# Editing a nanobody against an Acidithiobacillus ferredoxin

A proline, wedged between a cysteine and a pair of valines, marks this site on a ferredoxin family protein from Acidithiobacillus. The binder is a nanobody, numbered sequentially rather than by an antibody scheme. All structures and binding effects here come from prediction, not laboratory measurement.

Target: MPHVITENCIMCRYGSCVDVCPVVCFHEGPNFMTIDPAECVDCGICVNACEANAIFPAAQLPPSLAHYQRLNEALSAVWPLVIEASGPLTDADAWNGAIGKLQHLVGRMNHSGG

Starting nanobody: QVQLVESGGGLVQAGGSLRLSCTASGRTSGIRVTAWFRQAPGKERDRVSAINLTGGSTWYHDSVKGRFTISRDNAKNTVYLQMNSLKPEDTAVYYCAALDADYLGRRSSYSYWGQGTQVTVSS

Backbone model:
Amino acid sequence: MPHVITENCIMCRYGSCVDVCPVVCFHEGPNFMTIDPAECVDCGICVNACEANAIFPAAQLPPSLAHYQRLNEALSAVWPLVIEASGPLTDADAWNGAIGKLQHLVGRMNHSGG
Amino acid sequence: QVQLVESGGGLVQAGGSLRLSCTASGRTSGIRVTAWFRQAPGKERDRVSAINLTGGSTWYHDSVKGRFTISRDNAKNTVYLQMNSLKPEDTAVYYCAALDADYLGRRSSYSYWGQGTQVTVSS
């Protein structure tokens, strides 16, 4: 089963996960990162690399975060695949650990000014 | 613009070892991941191992974990697959493949493939 990036990545997007992935399965959005479940090899290396502690194996995904599994799949279909992350968002450290971040998710590539 | 050449295949008794090499030539600076695949007769091609050439992270399919080791020599543009404790089930054509940063689409796909090298493990 693949790994899933969940809520705490929103507004943080540290991106360290991209650097450690042996197969390049990460897609980058304006304020979130996703794992393509079709490309993930379930190695788990990214879990300890994520400063936001936002990555879970799908089999161990808490019920309150279960909807991120489909969200990762859907957004990976429209967001660009990346081999180098753009880097942490400006206020990433202030948002790390914040609650209720789904409302802040920027869901489309053209949202930021397109 | 990148060519991959495998070498090191052959016939070996069960329990033996082989080291495969995958040497890249041409415009290689964009290669970020190299992987080994294998295809046994009548089966689909399966990924066996991969290495991220930037950070050195590796992955192994469960069927080879603990027996196979992927490594690299960047000065030679070469990736190796050390195969120990070989079993008859490892008999296959082994291919190396490379993922190039310049050819990323919406999903990762390997841009370059070698012609393959035969590995035969006798019992």
């Amino acid at each position: 089963m693949p790994h899933v990036i969940t809520e705490n990545c929103i507004m943080c997007r540290y991106g360290s996960c991209v650097d450690v992935c042996p197969v390049v399965c990460f897609h980058e959005g304006p304020n979130f990162m996703t794992i393509d479940p079709a490309e993930c090899v379930d190695c788990g290396i990214c879990v300890n690399a994520c400063e936001a502690n936002a990555i879970f194996p799908a089999a161990q995904l808490p019920p309150s975060l279960a909807h991120y599994q489909r969200l990762n799949e859907a957004l990976s279909a429209v967001w660009p695949l990346v081999i180098e992350a753009s880097g942490p968002l400006t206020d990433a450290d202030a948002w790390n650990g914040a609650i209720g971040k789904l409302q802040h998710l920027v869901g489309r590539m053209n949202h930021s000014g397109g | 613009q990148v060519q991959l050449v495998e070498s090191g295949g052959g016939l070996v008794q069960a329990g033996g070892s082989l080291r495969l090499s995958c040497t890249a030539s041409g415009r290689t600076s964009g290669i970020r991941v190299t992987a080994w695949f294998r295809q046994a007769p009548g089966k689909e091609r399966d990924r066996v191992s991969a290495i991220n050439l930037t950070g050195g992270s590796t992955w192994y399919h469960d069927s080879v974990k603990g027996r196979f080791t992927i490594s690299r020599d960047n000065a030679k543009n070469t990736v190796y697959l050390q195969m120990n404790s070989l079993k008859p089930e490892d008999t296959a054509v082994y291919y190396c493949a490379a993922l190039d940063a310049d050819y990323l689409g919406r999903r990762s796909s390997y841009s370059y493939w070698g012609q393959g090298t035969q590995v035969t493990v006798s019992s």

Each round edits the current lead, and its edits carry forward only if they improve on it.

## Round 1: L99D+S108D

Predicted binding deteriorates after L99D+S108D. In CDR3, L99 grazes target V23 and V24, while S108 hydrogen-bonds to target E39. The variant finds no reliable pose, plausibly because carboxylates suit neither valines nor a glutamate.

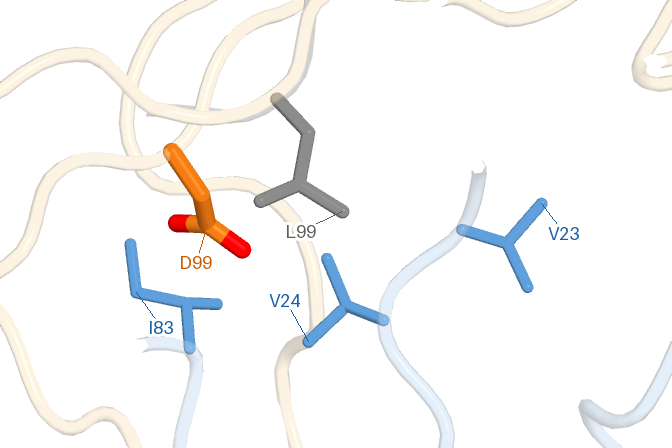
L99D near target V23, V24 and I83, with the old side chain gray, the new one orange and target residues blue. The close-ups each come from a single predicted structure, whose polar contacts are dashed; some don't hold up in repeat predictions, and the text doesn't count them.

## Round 2: W59G+R106K

If W59G+R106K is introduced, binding is predicted to weaken sharply. W59 in CDR2 covers target P22 and V41; R106 in CDR3 hydrogen-bonds to the target backbone at H27, A77 and V78. No dependable pose remains. Glycine removes the ring and lysine lacks arginine's branched donor group, so either could be responsible.

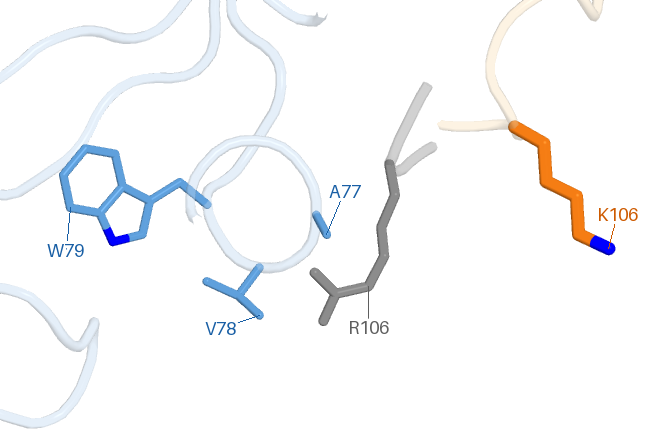
R106K laid onto the earlier pose, near target A77, V78 and W79.

## Round 3: V33W+R106L

For V33W+R106L, predicted affinity declines steeply. V33 in CDR1 rests on target P22, where tryptophan may be too bulky, and leucine cannot supply R106's side-chain hydrogen bonds. The variant has no convincing placement.

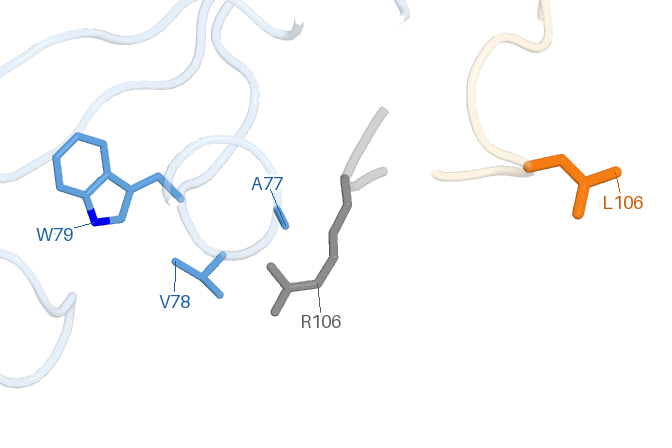
R106L laid onto the earlier pose, beside target A77, V78 and W79.

## Round 4: S57I+G105S

S57I+G105S destabilizes the modelled complex. In CDR2, I57 packs against target V20 and P22 but loses serine's hydrogen bond to the V20 backbone, possibly a poor trade. Position 105 in CDR3 only brushes target L81 either way. Elsewhere, binder S108 loses its bond to target E39, while framework R47 gains one to that residue's backbone.

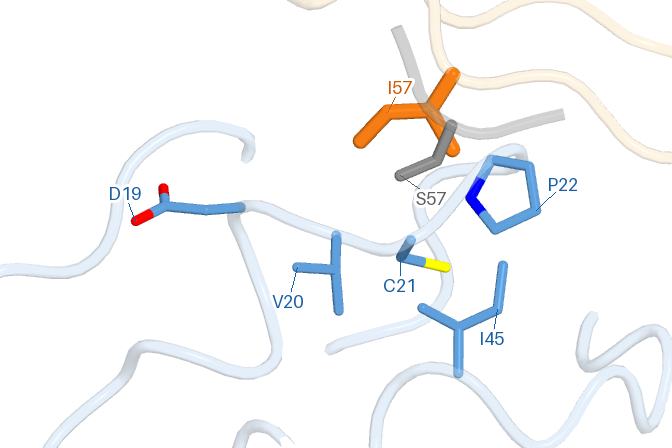
S57I beside target V20, C21 and P22.

## Round 5: R107L

Predicted binding falls after R107L. This CDR3 arginine only skims target D36, E39 and L81, yet leucine leaves the pose uncertain. Positive charge probably helps near those acids, even without close contact.

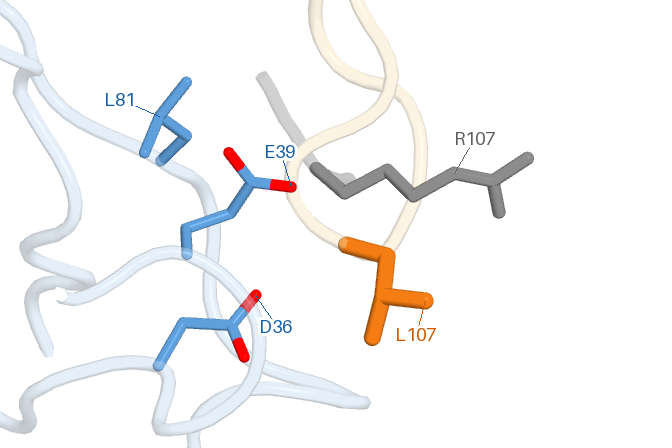
R107L near target D36, E39 and L81.

## Round 6: V33I+Y103L

With V33I+Y103L, binding is expected to improve, and this becomes the current lead. V33 lies against target P22, whereas the longer I33 reaches target V23 and V24, a natural hydrophobic match. Position 103 in CDR3 has no stable contact before or after. This round cannot separate their contributions.

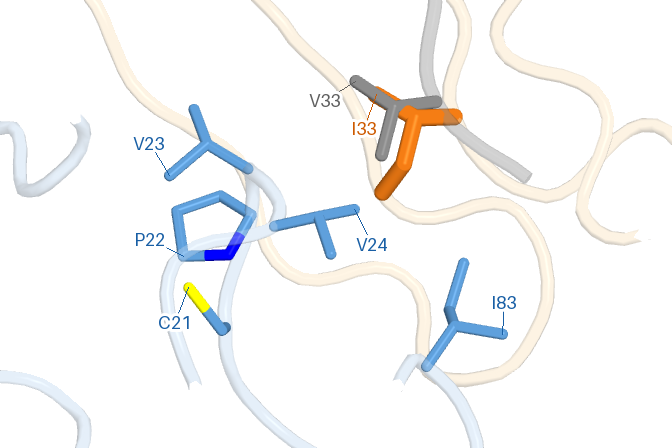
V33I beside target P22, V23 and V24.

## Round 7: N52L+S108Y

For N52L+S108Y, computed affinity drops heavily. N52 in CDR2 hydrogen-bonds to the backbone of target D19 and C21; leucine merely leans on target V20. Y108 adds packing on target V23 but loses the backbone bond to target E39. The extra nonpolar contact seems not to repay the lost bonds.

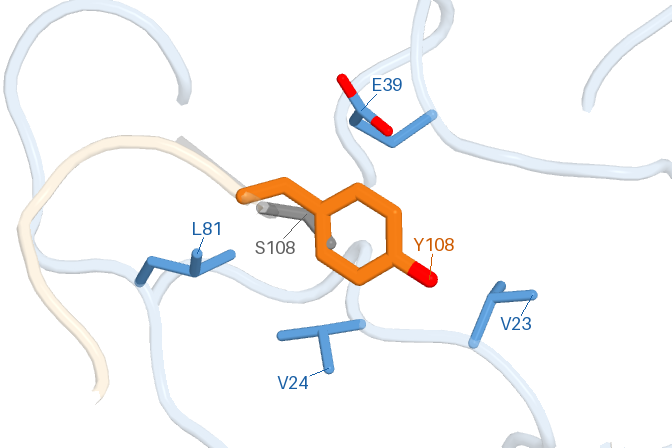
S108Y near target V23, V24 and E39.

## Round 8: L104F

L104F makes the predicted complex less stable. L104 in CDR3 sits against target L81, but phenylalanine keeps no consistent contact. Both are hydrophobic, so shape is the likely problem.

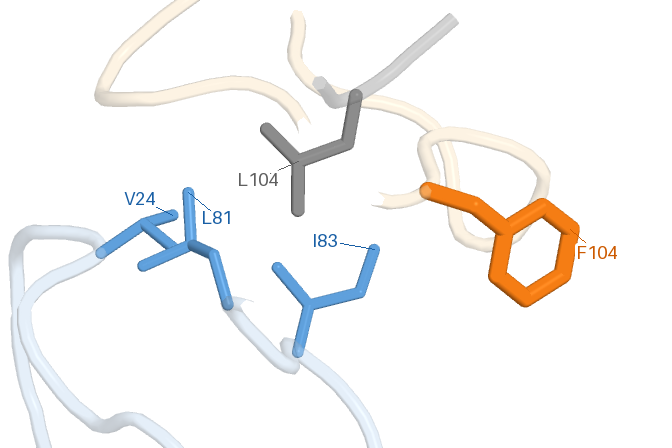
L104F near target V24, L81 and I83.

## Round 9: S57I+T58F

Modelled binding worsens after S57I+T58F. I57 again swaps the bond to target V20's backbone for packing, and binder N52 loses its bonds to target D19 and C21. F58 in CDR2, like threonine, hardly reaches target P22 and I45. Disrupted CDR2 hydrogen bonding is a reasonable suspect.

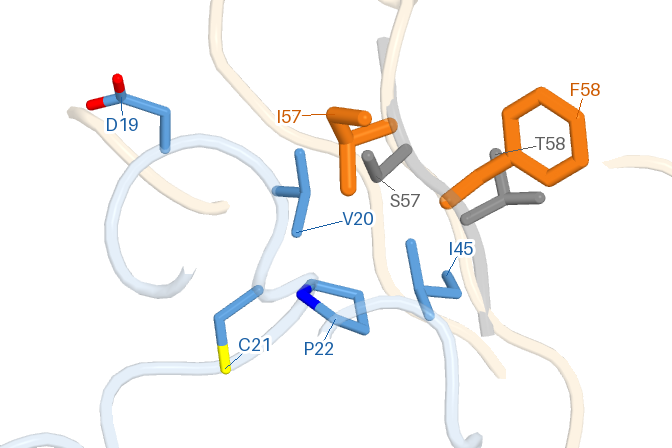
S57I+T58F near target D19, V20, C21, P22 and I45.

## Round 10: L104K+R106S

Introduce L104K+R106S and binding is predicted to weaken. K104 gives up the packing on target L81. S106, probably too short, loses both the bond to target A77's backbone and the packing on target V78. Binder L99 newly meets target I83, apparently without compensating.

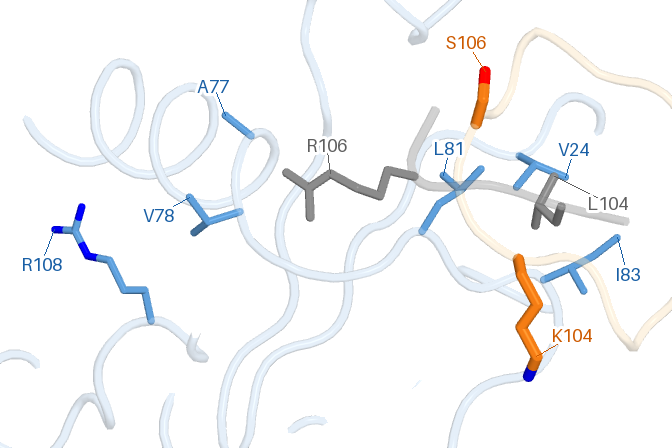
R106S+L104K near target A77, V78, L81 and I83.

## Round 11: T58A+S108P

For T58A+S108P, predicted affinity improves, giving a new current lead. Position 58 stays marginal to target P22 and I45. S108 touches target V24 and bonds to target E39 through its backbone; P108 instead packs on target E39 and L81. Binder R106 gains a bond to target W79's backbone. Proline may steady CDR3, though neither edit is tested alone.

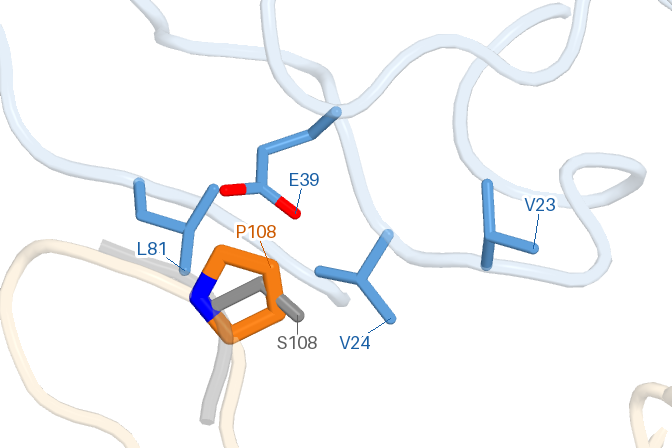
S108P near target V24, E39 and L81.

## Round 12: R32N+W59Y

R32N+W59Y strongly destabilizes the computed complex, and the nanobody docks differently. R32 in CDR1 lies against target I83, while the shorter asparagine holds no lasting contact. Y59 leaves target P22 and V41 for target V23, V24 and E39. Both larger side chains may help fix the original orientation.

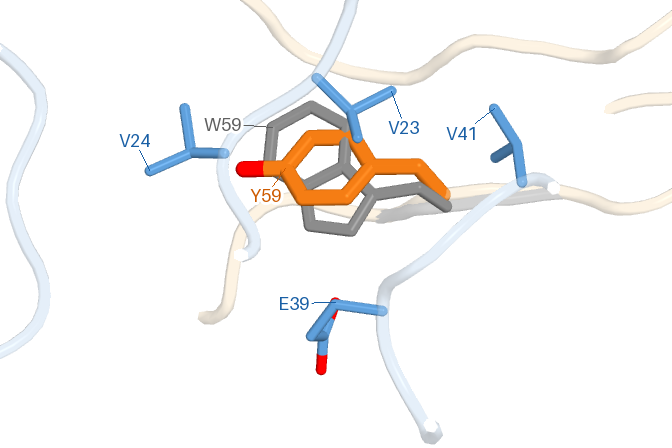
W59Y with the old binder laid onto the new pose, near target V23, V24, E39 and V41.

## Round 13: G55A

Predicted binding improves after G55A, which joins the current lead. This CDR2 glycine has no regular contact; alanine just grazes target D19 and V20, while binder S57 stops packing on target V20. These contacts hardly explain the gain, though alanine might restrain the loop.

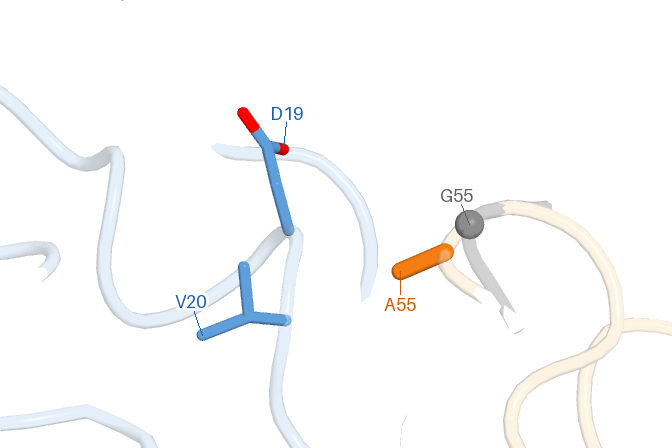
G55A beside target D19 and V20.

## Round 14: R32F+R106L

If R32F+R106L goes in, binding is expected to weaken greatly. The pose changes, with position 32 leaving target I83 for target I45. R106 bonds to the backbone of target A77 and W79, whereas L106 has no persistent partner. Nonpolar replacements seem unable to preserve the arrangement.

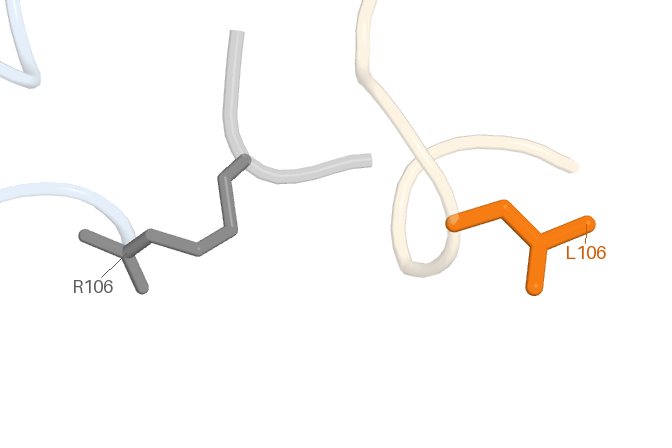
R106L with the old binder laid onto the new pose, and no target residue close enough to draw.

## Round 15: L104E+R106D

For L104E+R106D, modelled affinity declines sharply and the pose shifts. E104 abandons target L81 and I83, D106 loses the bonds to target A77 and W79, and binder A101 slips off target I83. Carboxylates are presumably poor partners for aliphatic side chains and backbone carbonyls alike.

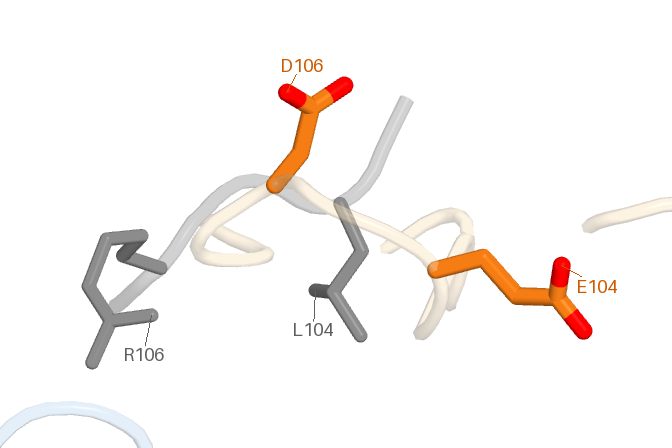
R106D+L104E with the old binder laid onto the new pose, and no target residue within drawing range.

## Round 16: L99I+P108A

L99I+P108A leaves the predicted stability about unchanged, so the current lead stands. I99 packs on target V24 as leucine does. A108 keeps target V24 but loses target E39 and L81, and binder R106 switches a backbone bond from target W79 to V78. Proline's additional contacts therefore look dispensable here.

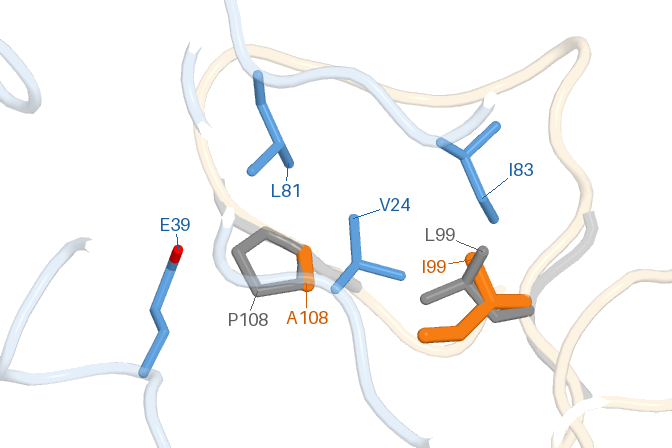
P108A+L99I near target V24, E39 and L81.

## Round 17: R32Y+I33L

Computed binding deteriorates badly after R32Y+I33L. The nanobody adopts another pose, with Y32 on target I45 rather than I83. L33 touches target P22, as I33 does in the current lead. The resemblance to R32F casts suspicion on the aromatic ring, without isolating it.

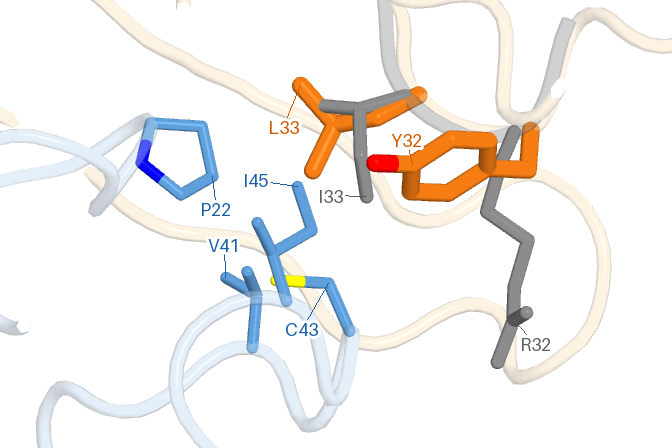
I33L+R32Y with the old binder laid onto the new pose, near target P22 and I45.

## Round 18: I33V

With I33V, binding is predicted to weaken. Both residues pack on target P22, so the contacts reveal no cause, but isoleucine may fill the space better. This lone reversal supports a contribution from V33I in round 6.

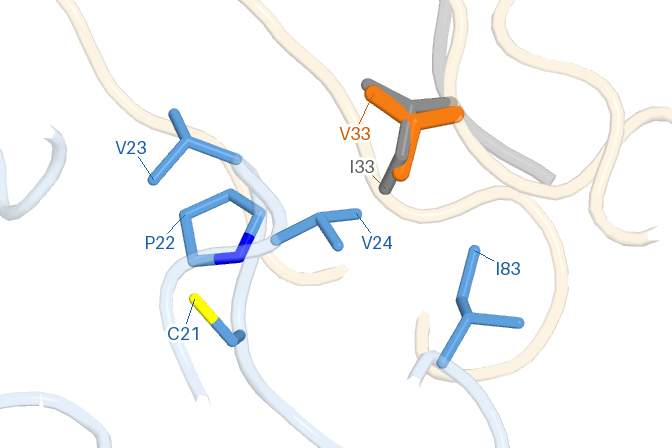
I33V beside target P22, V23 and V24.

## Round 19: R106L+R107N

For R106L+R107N, predicted affinity plunges and the binding mode changes. R106's bonds to target A77 and W79 disappear, as does R107's salt bridge to target E39. Both replacements only brush target V20, suggesting that CDR3 has lost its polar anchors.

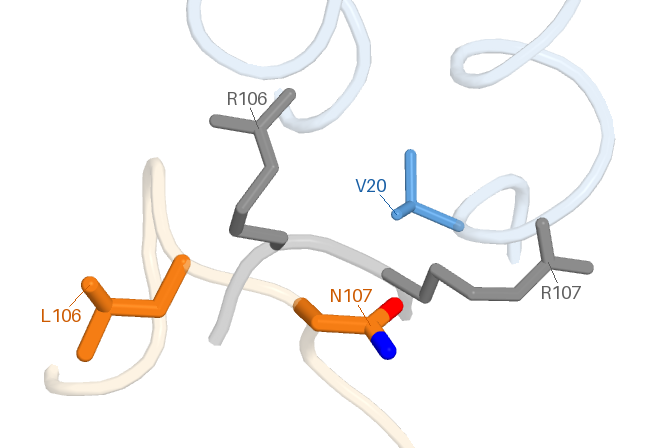
R106L+R107N with the old binder laid onto the new pose, near target V20.

## What the target wants

The best design, from round 13, carries V33I+G55A+T58A+Y103L+S108P. It is predicted to bind far better than the start, with a confidently modelled interface.

Final nanobody: QVQLVESGGGLVQAGGSLRLSCTASGRTSGIRITAWFRQAPGKERDRVSAINLTAGSAWYHDSVKGRFTISRDNAKNTVYLQMNSLKPEDTAVYYCAALDADLLGRRPSYSYWGQGTQVTVSS

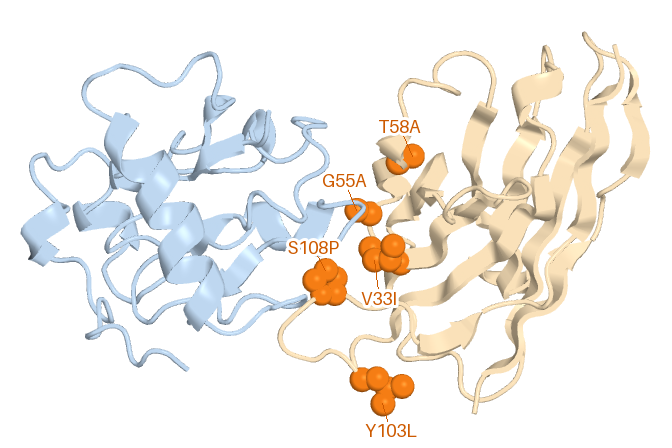
The final complex, with the target pale blue, the binder pale orange and side chains changed from the start as orange spheres.

The predictions favor well-fitted hydrophobic cover: binder I33 and W59 on target P22, leucine or isoleucine at 99 on target V24, and L104 on target L81 and I83. Binder R32 and A101 also rest on target I83.

Around this, they favor hydrogen bonds to the target backbone, from binder N52 to D19 and C21, S57 to V20, and R106 to A77 and W79. Binder R107 supplies positive charge opposite target E39. Every variant replacing R106 fares worse, although each includes another edit.

Compact residues appear to suit binder positions 55 (alanine) and 108 (proline or alanine). The predictions discourage acids at the tested CDR3 positions, aromatics at 32 or 104, and trading polar anchors for extra hydrophobic bulk.